# Fitting a minibinder to the helices and edge strand of EthD

The surface in question lies on EthD, an ethyl tert-butyl ether degradation protein from Mycobacteriales. A helical stretch rich in alanine and glycine runs beside an exposed β-strand, and a 70-residue minibinder covers both.

Target sequence: MKSVVVLYGEPTNREEFDAHYVSTHVPLASKLPGLKEYTYGRCADASGAPAPYYYLARLVFDTAQKRTEALGSPEMAAAGADVATFASGGATILLVDDEFAGL

Starting binder: SEERAAEFRRLVEEFLEGMKRTFREVVPNADLRVDEGTITLEADGRPVSIRFIFLESDVDSLAEFLRRNQ

Co-folded model of the target and the binder:
């Protein structure tokens, strides 16, 4: 499995972020070619301290080539442009080569 | 090796410049800047930065993508 993890910083307005993410961003990001799985959610620090990120998204691809093709696609450009409209805290996109622990 | 690390950095830079061209085609009015793994997009006066962290194991997929699409 080859995944992309997106970490969003604290936005200036959480309610606006949440509404836009579900109504607009998820449909755009769901169009990425080769996308196999897409999950997302709010982050919290286990101690109750302020978390360093507000949202995490995980997008899964079968191969590194399919992941790279998705990142280079017009669909990615549309999704990235949308990030600029709601993600005032910025975004960090990590490419992850998943390892399986065998549970 | 230093040679493989340099090739990786070159491929990442080239890929991000290509991504910037694709972004510009989708959002022709946005200001776009690429700097050290980060694409900054500015529309309506507020820049938002998207930082990309690639793995060195992506060298082959980056090279193949660039060969096919550039």
């Amino acid at each position: 499995m080859k995944s992309v993890v997106v970490l969003y910083g604290e936005p200036t307005n959480r309610e606006e972020f949440d509404a836009h993410y579900v109504s607009t961003h998820v449909p755009l990001a769901s169009k990425l070619p080769g996308l196999k799985e897409y999950t997302y959610g709010r982050c919290a620090d286990a101690s109750g301290a302020p978390a360093p990120y507000y949202y995490l998204a995980r997008l899964v691809f079968d191969t590194a080539q399919k992941r790279t093709e998705a990142l280079g696609s017009p669909e990615m450009a549309a999704a990235g442009a949308d990030v600029a409209t709601f993600a005032s805290g910025g975004a960090t996109i990590l490419l992850v080569d998943d390892e399986f622990a065998g549970l | 090796s230093e040679e493989r690390a340099a090739e990786f950095r070159r491929l990442v830079e080239e890929f991000l410049e290509g991504m910037k061209r694709t972004f510009r085609e989708v959002v022709p009015n946005a200001d776009l800047r690429v700097d050290e793994g980060t694409i900054t997009l500015e529309a309506d006066g507020r820049p938002v930065s998207i930082r990309f962290i690639f793995l060195e194991s992506d060298v082959d997929s980056l090279a193949e993508f660039l060969r096919r699409n550039q």

The binder's third strand pairs with the target's strand from Ala91 to Leu95, while its two helices lie against the target's helical stretch from Ala64 to Ala84. Every structure and binding outcome here is a computed prediction, not a measurement. Each candidate is made from the running best and compared with it, and all replacements are in the binder.

## 1. Leu32Ile and Arg68Asn

Leu32, in the first strand, has no steady contact with the target. Arg68, in the second helix, forms a salt bridge with target Glu69. Predicted binding goes up, and this candidate becomes the running best. Neither new residue holds a target contact, so the bridge appears dispensable, although the contacts do not explain the gain.

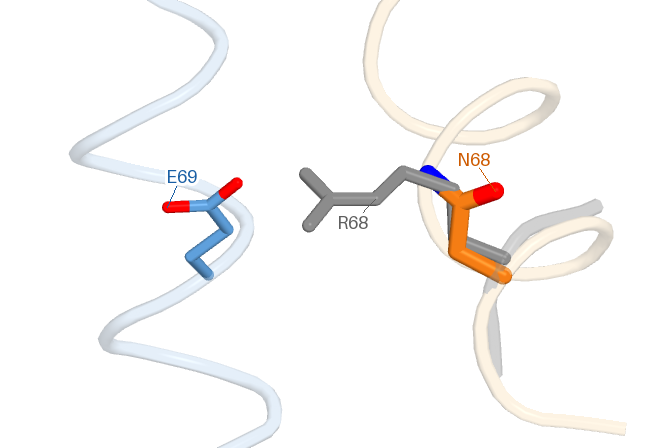
Arg68Asn near target Glu69, with the old side chain gray, the new one orange and the target blue. Each close-up shows one of several predicted models, with close polar atoms joined by dashes; the description keeps to bonds found in a majority of the models.

## 2. Lys20His and Leu55Ala

Lys20, in the first helix, makes no lasting target contact. Leu55, in the loop after the third strand, rests against target Leu95, Val96 and Asp97. With these replacements, the target is predicted to find the binder a much looser partner. Neither His20 nor Ala55 engages the target, and binder Met19 loses target Met76. Alanine is probably too short to reach the target's strand, though His20 may share the blame.

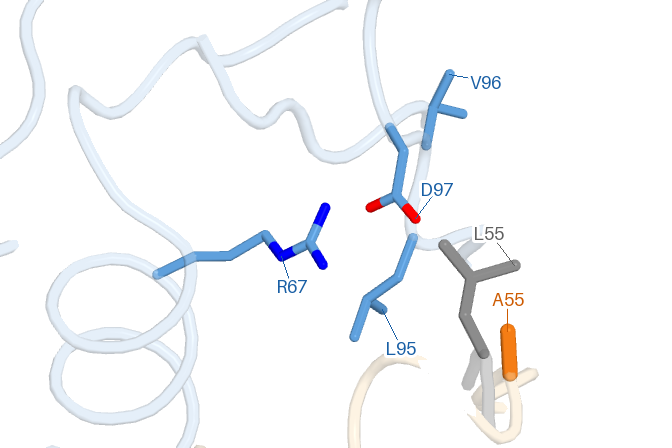
Leu55Ala with target Arg67, Leu95, Val96 and Asp97.

## 3. Ile53Ser and Glu64Tyr

Ile53 hydrogen-bonds through its backbone to target Ile93 and Leu95, and lays its side chain against Thr92 and Leu94. Glu64, in the second helix, touches target Gln65. The variant's predicted grip loosens. Ser53 keeps the backbone bonds and Leu94 but loses Thr92, while Tyr64 still meets Gln65. Giving up a branched, strand-favoring side chain is a plausible cost.

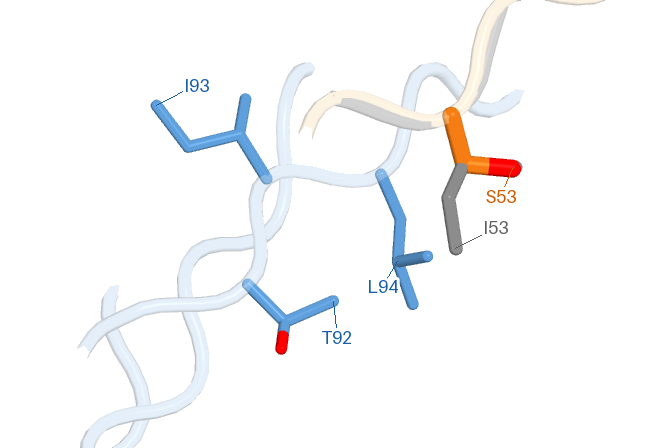
Ile53Ser with target Thr92, Ile93 and Leu94.

## 4. Arg51Tyr and Phe65Gln

Arg51 pairs with the backbone of target Ala91 and Ile93 and touches Thr92. Phe65, in the second helix, covers target Thr68, Glu69 and Gly72. The modelled bond with the target is far weaker than in the running best. Tyr51 preserves the arginine's contacts, but Gln65 no longer reaches Gly72. Glycine leaves a flat patch on a helix that suits an aromatic ring, making the lost phenylalanine the likelier cause.

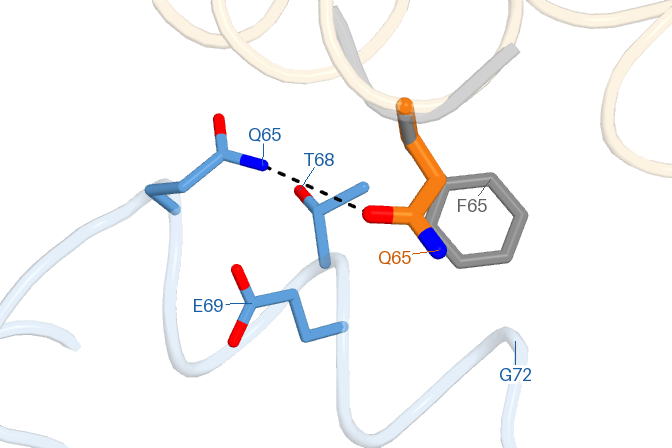
Phe65Gln with target Gln65, Thr68, Glu69 and Gly72.

## 5. Leu55Phe and Asp58Asn

Leu55 lies along target Leu95 to Asp97, and Asp58, in the second helix, makes a salt bridge with target Arg67. Predicted binding falls sharply. Phe55 only grazes target Leu94 and Leu95, and neutral Asn58 gives up the bridge and touches Leu95. Binder Ile53 also loses its backbone bond to Leu95, suggesting that one or both replacements pry open this end of the strand pairing.

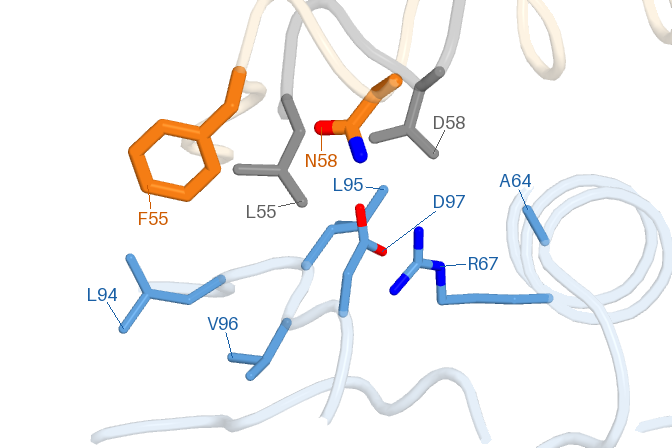
Leu55Phe and Asp58Asn with target Arg67 and Leu94 through Asp97.

## 6. Glu17Gln and Ala43Arg

Neither Glu17, in the first helix, nor Ala43, in the second strand, steadily touches the target. The target is expected to find this variant a tighter partner, and both replacements are carried forward. The new residues also stay clear of the interface, so contacts offer no explanation. A more positive overall charge, or an effect on the binder's own fold, might contribute.

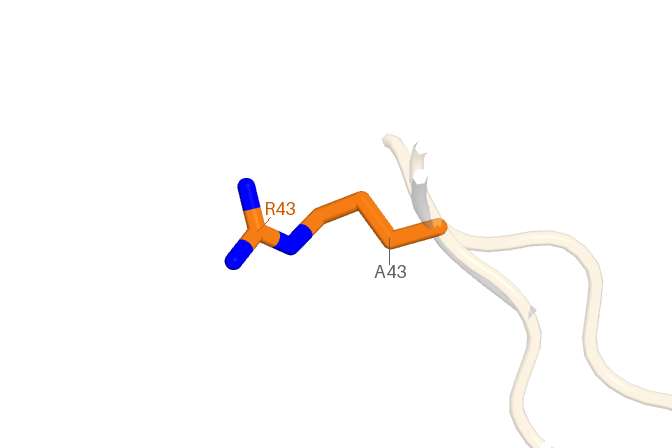
Ala43Arg, with no target residue close enough to be drawn.

## 7. Asn68Lys

Asn68 has no steady partner on the target. With lysine here, the computed grip neither tightens nor loosens appreciably, and asparagine stays. Lys68 does restore a salt bridge to target Glu69. As in candidate 1, that bridge seems worth little, perhaps because water solvates both charges about as well as they satisfy each other.

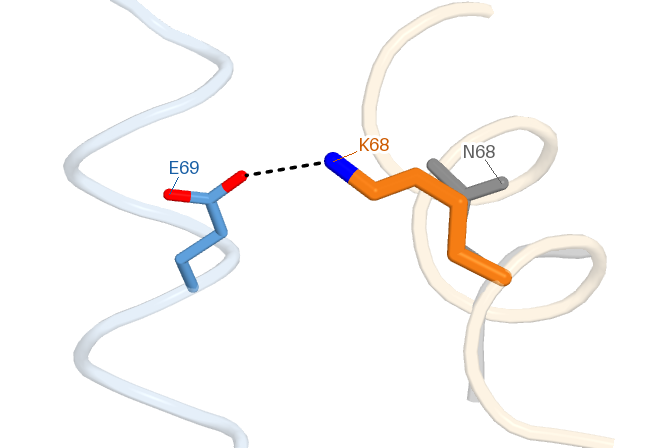
Asn68Lys with target Glu69.

## 8. Phe23Met and Leu55Gln

Phe23, in the first helix, sits over target Ala77 and Gly80, and Leu55 lies along target Leu95 to Asp97. The predicted bond is about as strong as in the running best, which is retained. Met23 covers the same residues as the ring, and Gln55 hydrogen-bonds to the backbone of Leu95. Position 55 can apparently be polar, at least in this pairing, if it still engages the strand.

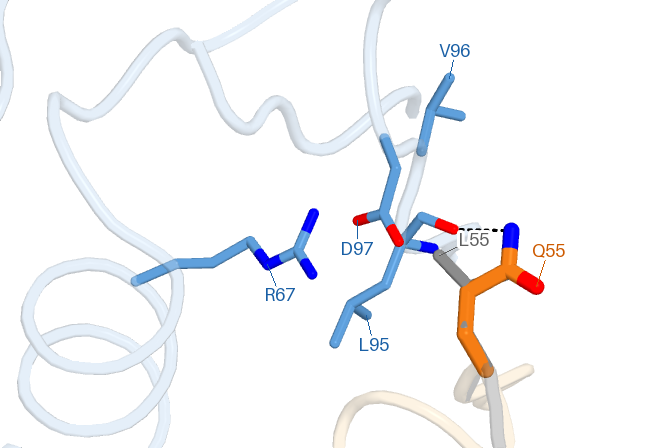
Leu55Gln with target Arg67, Leu95, Val96 and Asp97.

## 9. Asp58Asn and Phe65Arg

Asp58 bridges to target Arg67, and Phe65 covers target Thr68, Glu69 and Gly72. Computed binding drops steeply. Arg65 touches Thr68 and Gly72 and bonds to the latter's backbone, but leaves Glu69. Asn58 again trades the bridge for contact with target Leu95, and binder Leu55 comes off the strand. This second large loss with Asn58 hints that the bridge anchors the neighboring loop, though neither candidate isolates it.

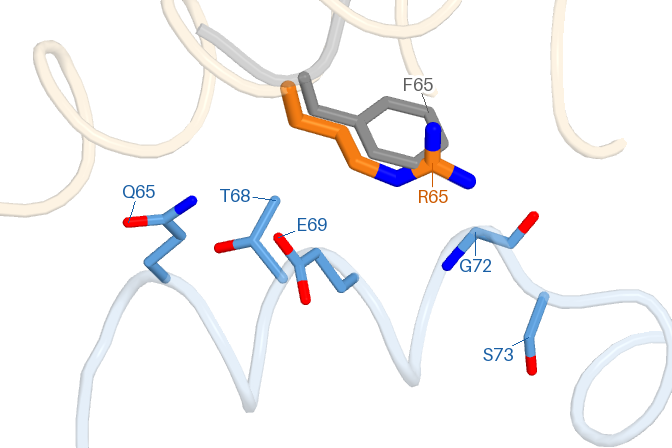
Phe65Arg with target Thr68, Glu69, Gly72 and Ser73.

## 10. Phe54Ile and Glu64Asp

Phe54, just beyond the third strand, leans on target Leu95, and Glu64 touches target Gln65. The target is predicted to find this variant a looser partner. Ile54 still meets Leu95, while Asp64 only brushes Gln65. Both side chains are smaller than before, so thinner packing at either site could be responsible.

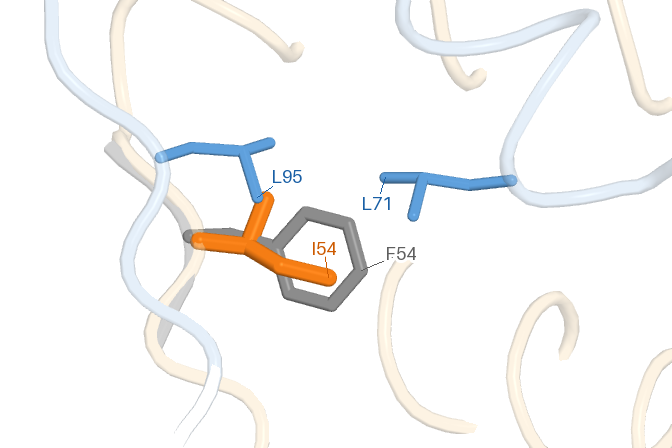
Phe54Ile with target Leu71 and Leu95.

## 11. Arg51Ala and Phe54Pro

Arg51 contacts target Ala91 to Ile93, and Phe54 contacts target Leu95. The modelled grip loosens greatly. Both new residues keep those partners, but the surroundings shift: binder Phe52 moves from target Met76 to Leu71 and Leu95, Phe15 loses target Thr68, and Met19 loses Met76. Proline, which removes a ring's bulk and constrains the backbone, may disturb the hydrophobic packing, though Ala51 cannot be cleared.

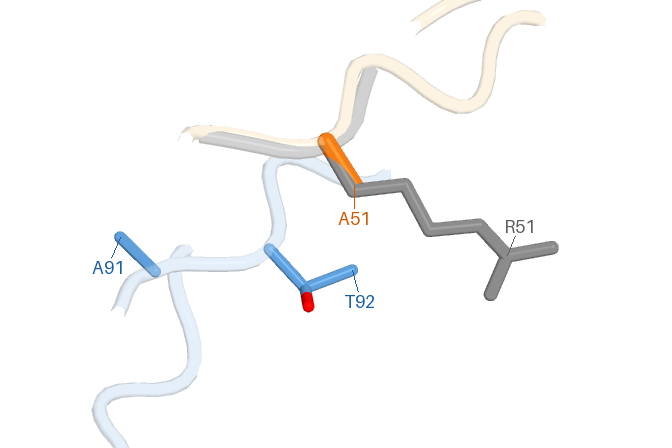
Arg51Ala with target Ala91 and Thr92.

## 12. Thr22Gly

Thr22, in the first helix, presses against target Ala77. In the glycine variant, the predicted bond is stronger than in the running best, and the replacement is kept. Gly22 scarcely meets Ala77, but binder Val26 gains target Ala78 and Val27 gains Ala81, while Ile50 loses target Gly80. Glycine usually destabilizes a helix, yet here removing the side chain may let the two helices settle closer.

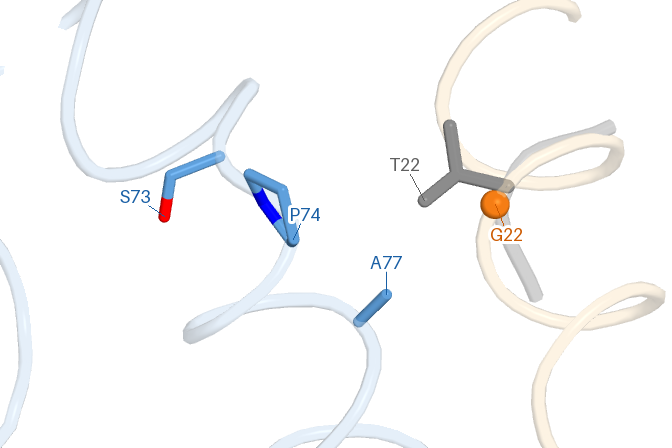
Thr22Gly with target Ser73, Pro74 and Ala77.

## 13. Phe15Val and Ile50Pro

Phe15, in the first helix, lies against target Thr68, Leu71 and Gly72. Ile50, in the third strand, meets target Val83 and Ile93. Predicted binding goes down heavily. The complex cannot be modelled with confidence, so new contacts cannot be assigned. Valine removes a broad hydrophobic surface and proline tends to break strands; either could plausibly undo the fit.

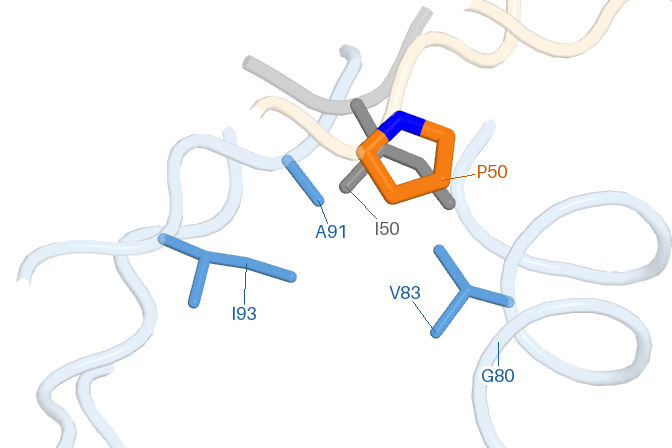
Ile50Pro with target Gly80, Val83, Ala91 and Ile93.

## 14. Met19Arg and Phe23Tyr

Met19, in the first helix, touches target Met76, and Phe23 now covers target Ala77, Gly80 and Ala81. The target is expected to find this variant a far looser partner. Arg19 turns to target Leu71 and bonds to its backbone, Tyr23 loses Ala81, and binder Phe15 loses target Thr68. A charge and a hydroxyl are probably costly to bury against this nonpolar surface.

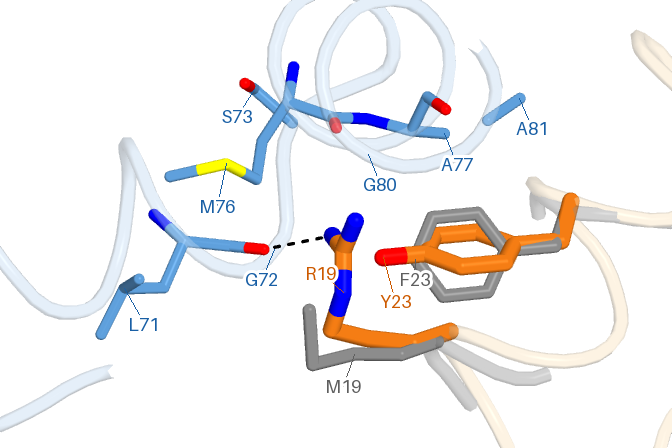
Met19Arg and Phe23Tyr with target Leu71, Met76, Ala77, Gly80 and Ala81.

## 15. Arg51Asn and Phe65Arg

Arg51 pairs with the target's strand and touches its Thr92, while Phe65 covers target Thr68, Glu69 and Gly72. The computed grip loosens. Asn51 keeps the backbone bonds but loses Thr92, and Arg65 again bonds to Gly72 while leaving Glu69. Every candidate lacking Phe65 fares worse, suggesting that a polar chain substitutes poorly for the ring, although each carries another replacement.

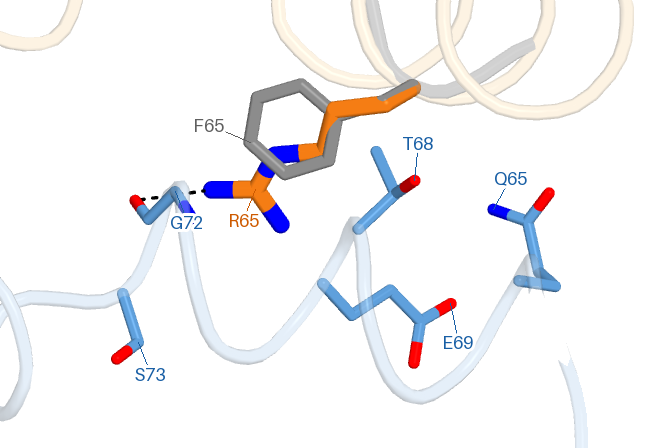
Phe65Arg with target Gln65, Thr68, Glu69 and Gly72.

## 16. Leu41Ile and Ser57Asp

Leu41, in the second strand, touches target Ala84, and Ser57, in the second helix, hydrogen-bonds to target Asp97. The predicted bond is about as strong as before, and the running best stands. Ile41 keeps Ala84, while Asp57 puts a negative charge beside Asp97. That this is tolerated suggests a solvent-exposed edge where repulsion is screened.

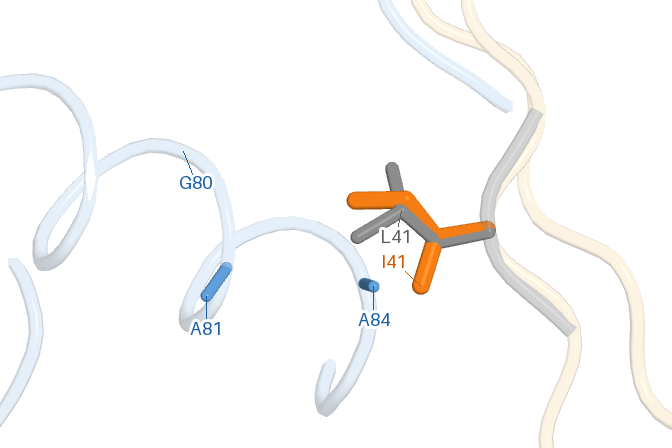
Leu41Ile with target Gly80, Ala81 and Ala84.

## 17. Phe52Trp

Phe52, in the third strand, rests on target Ile93. Predicted binding stays essentially put, so phenylalanine remains. Trp52 keeps Ile93 and reaches target Met76, but binder Met19 loses that same methionine. The larger ring seems to take over a neighbor's contact with no net benefit.

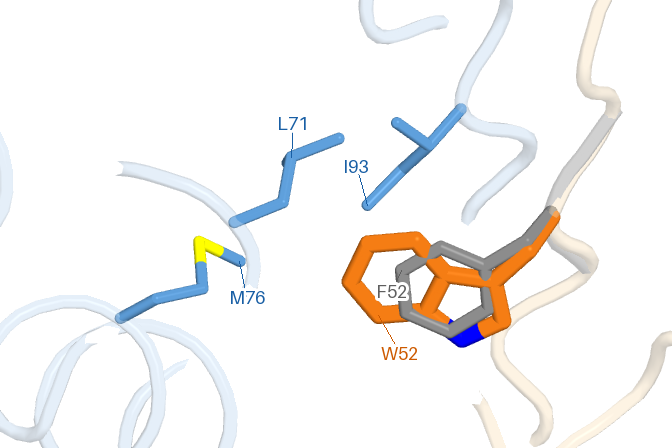
Phe52Trp with target Leu71, Met76 and Ile93.

## 18. Phe23Glu and Val26Met

Phe23 covers target Ala77, Gly80 and Ala81, and Val26, about a helical turn along, meets target Ala77, Ala78 and Ala81. The target is predicted to find this variant a looser partner. Glu23 still touches Ala77 and Gly80 and bonds to the backbone of Ala81, while Met26 loses Ala81. The hydrogen bond probably fails to repay the cost of placing a carboxylate among alanines.

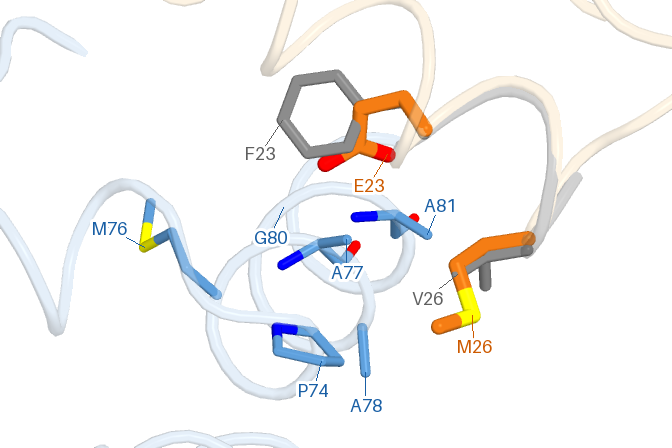
Phe23Glu and Val26Met with target Ala77, Ala78, Gly80 and Ala81.

## 19. Val27Met and Phe52Asn

Val27, in the loop after the first helix, touches target Ala81, and Phe52 rests on target Ile93. The modelled grip loosens. Met27 extends to target Ala84 as well, but Asn52 makes only glancing contact with Ile93. Since tryptophan is tolerated at position 52, the loss of hydrophobic bulk there is the likelier cause.

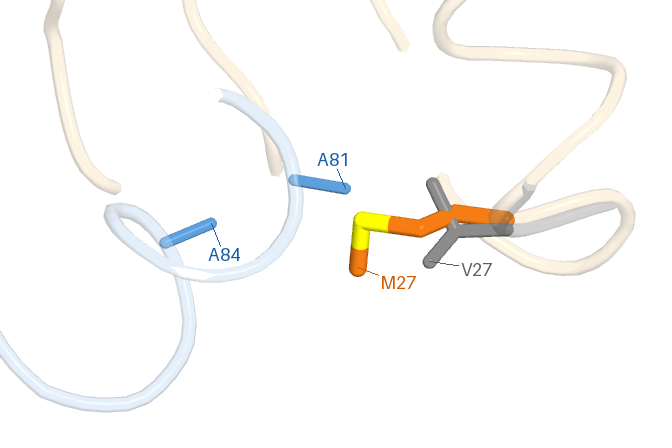
Val27Met with target Ala81 and Ala84.

## The best design and what the target wants

The overall best is candidate 12, carrying Glu17Gln, Thr22Gly, Leu32Ile, Ala43Arg and Arg68Asn. Its interface is modelled with confidence, and it is predicted to bind far better than the starting design.

Final binder: SEERAAEFRRLVEEFLQGMKRGFREVVPNADIRVDEGTITLERDGRPVSIRFIFLESDVDSLAEFLRNNQ

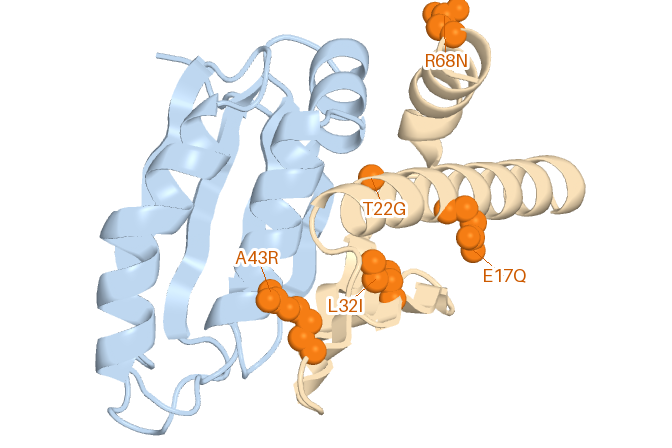
The final complex, with the target pale blue, the binder pale orange and the side chains that differ from the start shown as orange spheres.

The predictions favor an intact strand pairing, with the backbone of binder Ser49, Arg51 and Ile53 bonded to target Ala91, Ile93 and Leu95. Around it they favor hydrophobic side chains: isoleucine at binder positions 50 and 53, a large aromatic at 52 and phenylalanine at 54. Position 55 should engage the end of the target's strand, as leucine and glutamine do, with Asp58 nearby to meet target Arg67.

Against the target's helices, they favor rings at binder positions 15 and 65 over target Thr68 and Gly72, and nonpolar residues at 19 and 23. Glycine at 22, with valines at 26 and 27, suits the alanine-rich face. The salt bridge to target Glu69 and the hydrogen bond to Asp97 appear optional.

The changes to avoid are proline in or beside the pairing strand, loss of the charge at 58, and small or polar substitutes for the large hydrophobic residues at the center of the interface. Most of these warnings come from paired replacements, so they are firmer for the patch than for any single residue.